# Nanobody mutations at the interface with a phosphohydrolase

The target is a phosphohydrolase from Cyanophyceae.

Target sequence: MFETVEDAIALLESLSAPAQLVQHHRLVAEAALELVKQLHHLFPEFAFNRQLVLVGAALHDVGKIQHKNEISGSGNHHERDGEKLLLSLDLLPEIARFCRTHAQWHSIDATTEDWLVALADTLWKGCRKQELEAKIIDAIAKQTGKDFWDVFIAADSLFEAIADCGQERLSRSLL

Starting nanobody, numbered sequentially along the chain: EVQLVESGGGLVQAGGSLRLSCVASGITVETAMLAWYRQPPGNERDWVATIINQGAAYADSVKGRFTVSRDNAKNTLYLQMNSLEPEDTATYYCWDIRRKIWGQGTLVTVSS

All structures and binding effects are predictions from modelled interfaces, not measurements.

## CDR3 and CDR1 at the target's N-terminus

In step 1, the binder variant Arg98→Trp behaves as a compromised binder in the prediction, so the starting sequence remains the working design. Arg98 forms a salt bridge with target Asp7 and a hydrogen bond to the backbone of target Met1. Tryptophan cannot supply the charge, and the variant has no reliable placement.

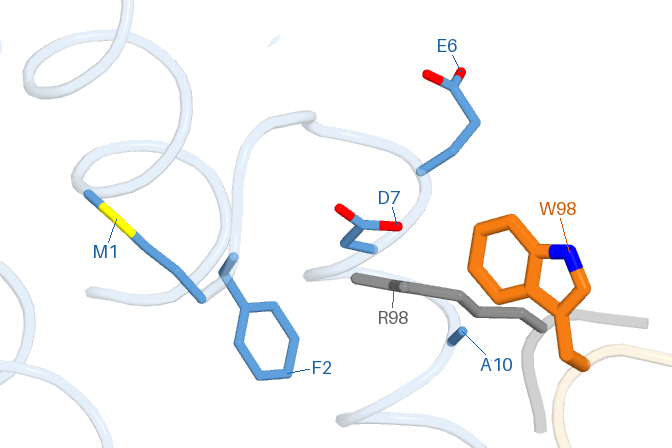
Arg98→Trp near target Met1, Phe2 and Asp7, with the old side chain in gray, the new one in orange and target residues in blue. Dashes in these pictures mark polar contacts in a single prediction; the text goes by what most predictions agree on, which may be fewer bonds.

Carrying Met33→Trp (step 2), the binder is predicted to bind better, and this becomes the working design. Met33 in CDR1 rests against target Phe2, whereas tryptophan reaches both Phe2 and Asp7. Arg98 loses its salt bridge and hydrogen bond, but the broader packing of the indole ring appears to outweigh that loss.

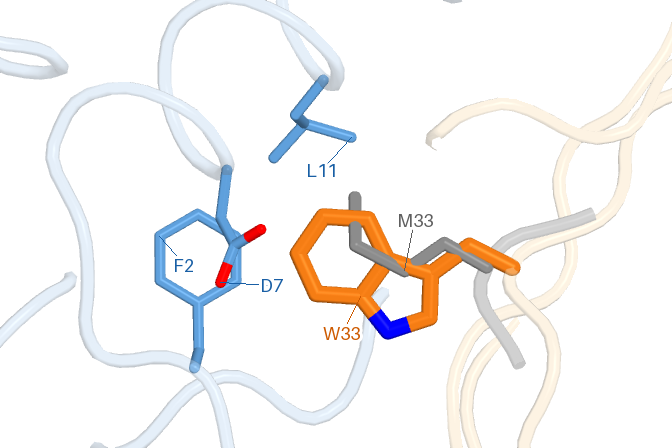
Met33→Trp beside target Phe2, Asp7 and Leu11.

## Positions 55 and 33 in CDR2 and CDR1

In step 3, Gly55→His greatly weakens predicted binding and is dropped. Gly55 in CDR2 only grazes target Ser88, Leu89 and Asp90, but its neighbours Gln54 and Ala56 use their backbones to hydrogen bond to that stretch in the starting model. A side chain could disturb this close approach, although the variant's placement is too uncertain to show it.

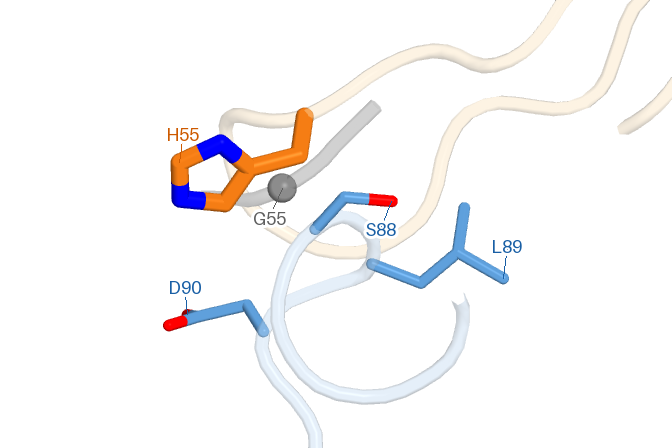
Gly55→His near target Ser88, Leu89 and Asp90.

Variant Trp33→Arg (step 4) is modelled as a severely compromised binder and is rejected. Arginine could in principle pair with target Asp7, but no dependable complex emerges. A flexible, charged chain is probably a poor substitute for the flat ring lying against Phe2 and Asp7.

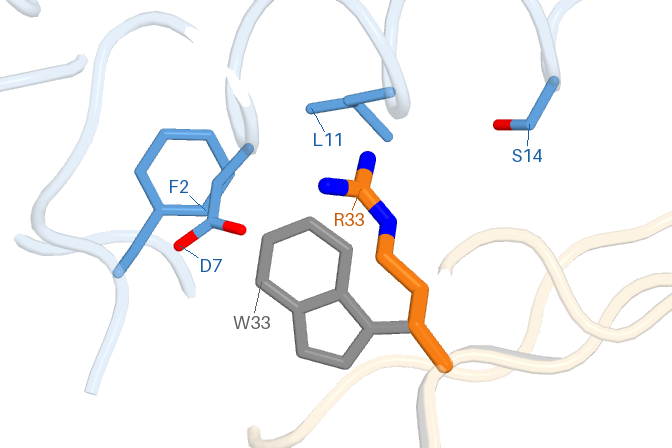
Trp33→Arg laid onto the earlier design's pose, with target Phe2, Asp7, Leu11 and Ser14.

With Gly55→Leu (step 5), the binder is expected to bind far worse than the working design, so glycine stays. Leucine might seem a match for nearby target Leu89, yet the variant finds no convincing fit. As with histidine, the difficulty may lie in having a side chain here at all.

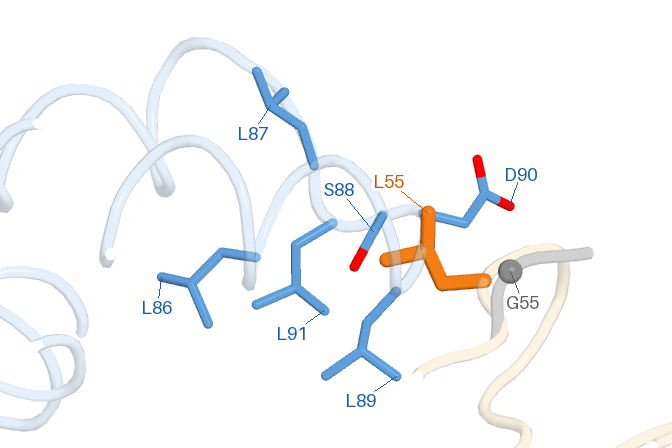
Gly55→Leu laid onto the earlier design's pose, beside target residues Leu86 to Leu91.

In step 6, Trp33→Tyr sharply weakens computed binding and is discarded. The position of this variant on the target is unresolved. Aromatic character alone evidently does not suffice, and covering target Phe2 and Asp7 may take the larger, fused ring.

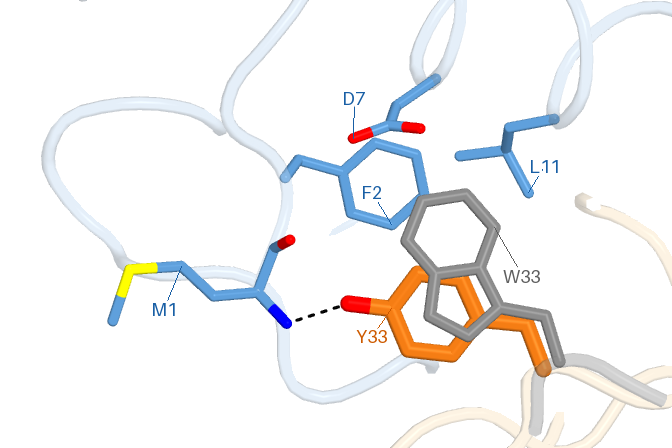
Trp33→Tyr near target Met1, Phe2, Asp7 and Leu11.

Variant Gly55→Thr (step 7) is predicted to be a much poorer binder and is not kept. Even this small, polar replacement leaves the complex ill defined. Glycine can adopt backbone angles that other residues resist, which may help CDR2 turn alongside target Ser88 to Asp90.

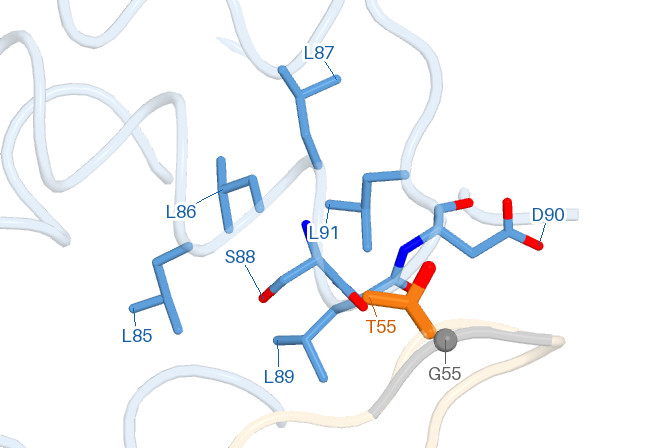
Gly55→Thr laid onto the earlier design's pose, beside target residues Leu85 to Leu91.

Carrying Trp33→Ile (step 8), the binder fares far worse in predicted binding, and Trp33 is retained. Isoleucine is hydrophobic but short and branched, and the models give it no firm placement. Together with arginine and tyrosine, it suggests that the surface at target Phe2 and Asp7 selects for tryptophan's size and shape.

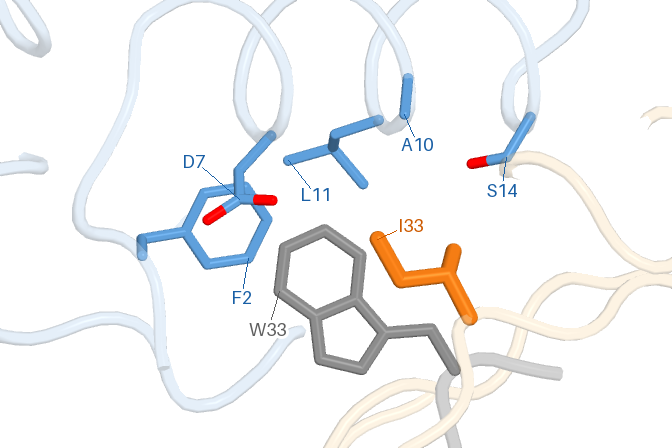
Trp33→Ile among target Phe2, Asp7, Ala10, Leu11 and Ser14.

In step 9, Gly55→Arg strongly weakens modelled binding and is set aside. Target Asp90 offers a possible charge partner, but no trustworthy arrangement results. Aromatic, aliphatic, small polar and charged replacements all fare badly, pointing to a constraint of space or backbone shape.

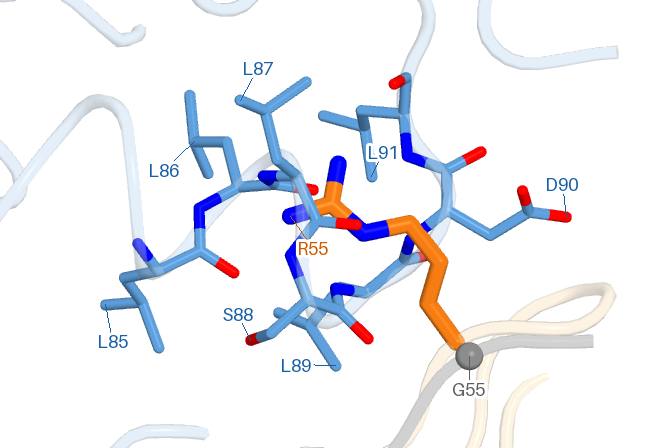
Gly55→Arg laid onto the earlier design's pose, beside target residues Leu85 to Leu91.

## CDR2 along target Leu85 to Asp90

Variant Asn53→Ser (step 10) behaves as a weaker binder in the models and is not adopted. In the working design Asn53 lies against target Asp90, and serine makes a hydrogen bond to it instead. Elsewhere, binder Ile52 meets Leu11, Gln54 meets Asp90, and Arg98 regains its bond to the Met1 backbone. These added contacts do not explain the decline.

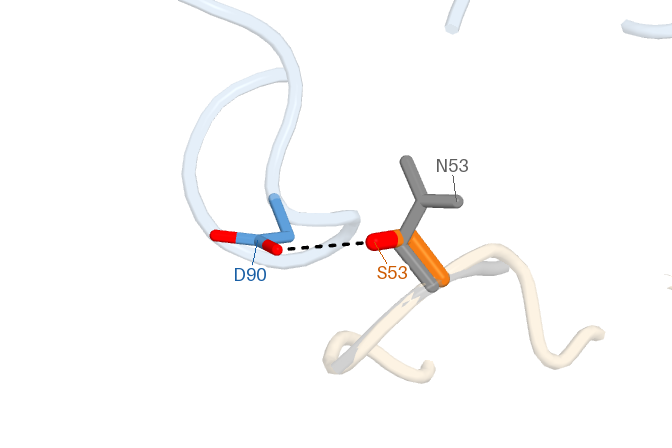
Asn53→Ser beside target Asp90.

With Ala57→Leu (step 11), the binder is predicted to bind better, and the mutation joins Trp33 in the working design. Ala57 touches target Leu89, while the longer leucine also reaches Leu85, probably burying more of this nonpolar patch. Binder Asn53 recovers its hydrogen bond to the Asp90 backbone as well, consistent with a well-seated CDR2.

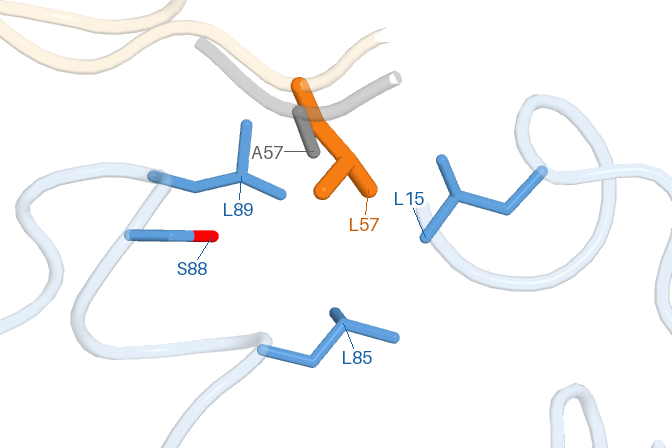
Ala57→Leu among target Leu15, Leu85, Ser88 and Leu89.

## CDR3 beside target Asp7

In step 12, Arg98→Met greatly weakens predicted binding and is rejected. In the working design Arg98 lies against target Asp7 without a salt bridge. Methionine offers a long, flexible chain but no charge, and the variant cannot be placed with confidence.

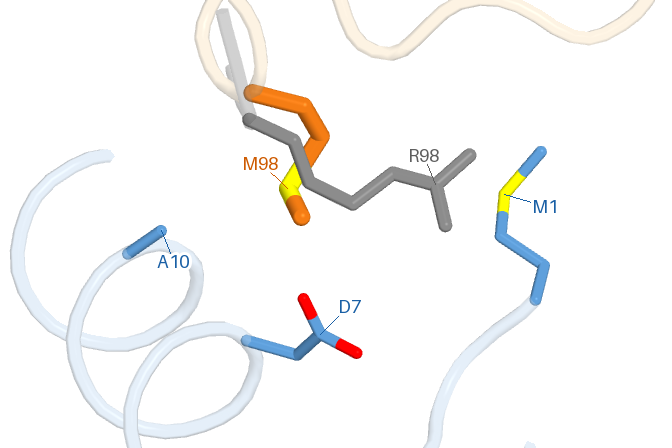
Arg98→Met near target Met1, Asp7 and Ala10.

Variant Arg98→Thr (step 13) is computed to be a severely compromised binder, so arginine stays. Threonine is polar but short, and again the binding geometry is uncertain. Tryptophan, methionine and threonine all remove the positive charge, suggesting that attraction to the acidic surface around target Asp7 matters even without a direct salt bridge.

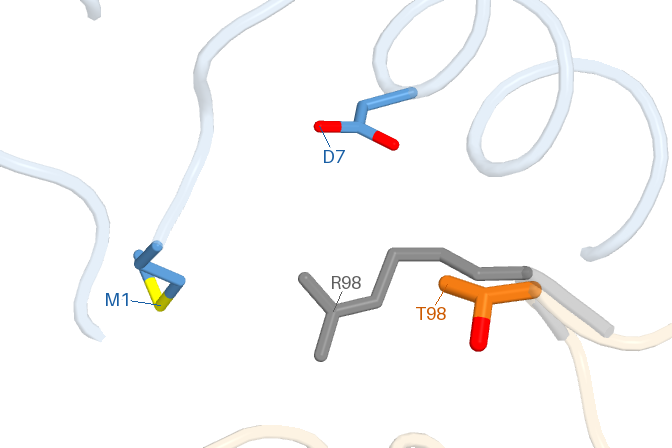
Arg98→Thr near target Met1 and Asp7.

## Positions 52 and 50 facing the target's leucines

Carrying Ile52→Asp (step 14), the binder is expected to bind far worse, and the mutation is dropped. Binder Ile52 makes only glancing contact with target Leu11, Leu89, Asp90 and Leu91. The variant has no credible placement, but a carboxylate would plausibly suffer both from the surrounding leucines and from repulsion by Asp90.

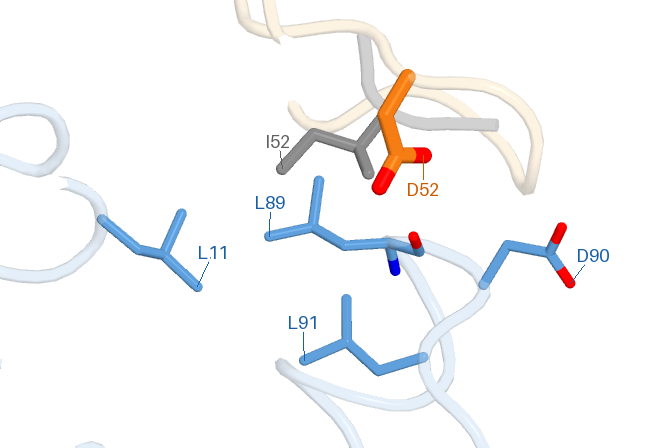
Ile52→Asp laid onto the earlier design's pose, with target Leu11, Leu89, Asp90 and Leu91.

In step 15, Ile52→Tyr weakens predicted binding and is not kept. The nanobody adopts a different pose, in which Tyr52 hydrogen bonds to target Gln130 and lies against Phe152 and Asp156. These contacts belong to another surface, and the move may mean that the original site accommodates a bulky ring poorly.

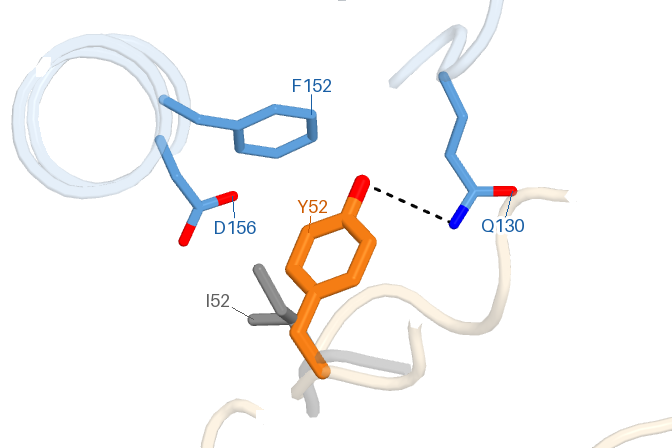
Ile52→Tyr with the old binder laid onto the new pose, near target Gln130, Phe152 and Asp156.

Variant Thr50→Leu (step 16) behaves as an improved binder in the prediction and becomes the working design. Thr50 in CDR2 contacts target Leu89, whereas leucine settles against Leu15. Binder Trp95 also gains a hydrogen bond to target Ser14. Replacing a hydroxyl with a larger nonpolar group likely suits these leucine-rich surroundings, and the new bond may contribute.

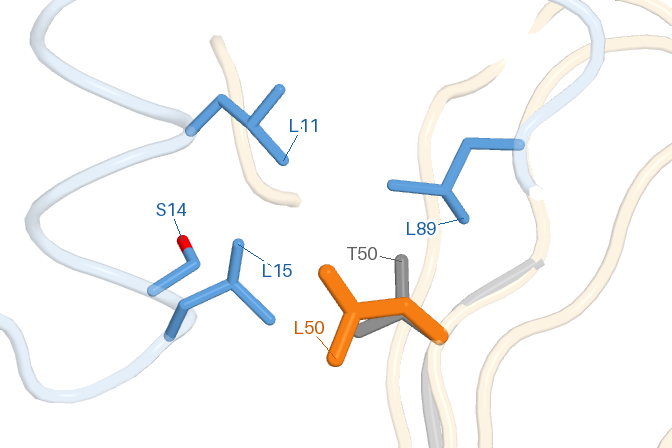
Thr50→Leu among target Leu11, Ser14, Leu15 and Leu89.

With Ile52→Leu (step 17), the binder is predicted to bind much like the working design, which keeps isoleucine. Both side chains now rest on target Leu89. Given the aspartate and tyrosine results, the position seems to prefer a medium-sized aliphatic residue, with little regard for its branching.

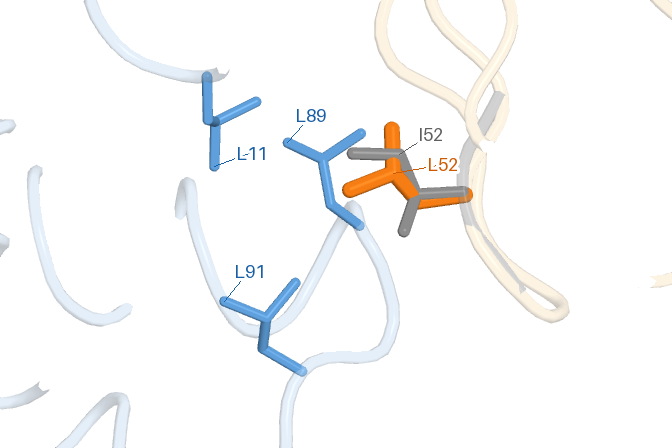
Ile52→Leu near target Leu11, Leu89 and Leu91.

## The interface as a whole

The best design combines Met33→Trp, Thr50→Leu and Ala57→Leu. Its interface is modelled with confidence, and its predicted binding is far better than that of the starting nanobody.

Final sequence: EVQLVESGGGLVQAGGSLRLSCVASGITVETAWLAWYRQPPGNERDWVALIINQGALYADSVKGRFTVSRDNAKNTLYLQMNSLEPEDTATYYCWDIRRKIWGQGTLVTVSS

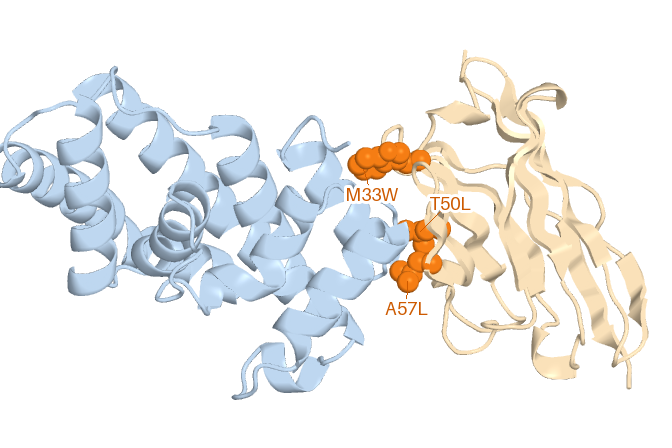
The final complex, with the target in pale blue, the binder in pale orange and the side chains that differ from the start as orange spheres.

The predictions favor a binder that covers the target's exposed nonpolar residues with closely matched side chains. That means tryptophan at binder position 33 against Phe2 and Asp7, leucine at 50 against Leu15, leucine at 57 against Leu85 and Leu89, and isoleucine or leucine at 52 against Leu89. They also favor arginine at 98 beside Asp7, asparagine at 53 beside Asp90, and glycine at 55, between the backbone hydrogen bonds from binder Gln54 to Asp90 and from Ala56 to Ser88.

Other modelled contacts are untested by mutation. In the binder's framework, Tyr37 and Trp47 hydrogen bond to the backbones of target Ser14 and Leu15, respectively, and Asp46 bonds to Ser16. In CDR3, Trp95 bonds to target Ser14, Ile97 covers Ala10 and Ser14, and Lys100 forms a salt bridge with Glu13.

On the predicted evidence, a design should avoid adding a side chain at 55, removing the charge at 98, shortening 53 to serine, placing an acidic or bulky aromatic residue at 52, or giving up tryptophan at 33, even for tyrosine.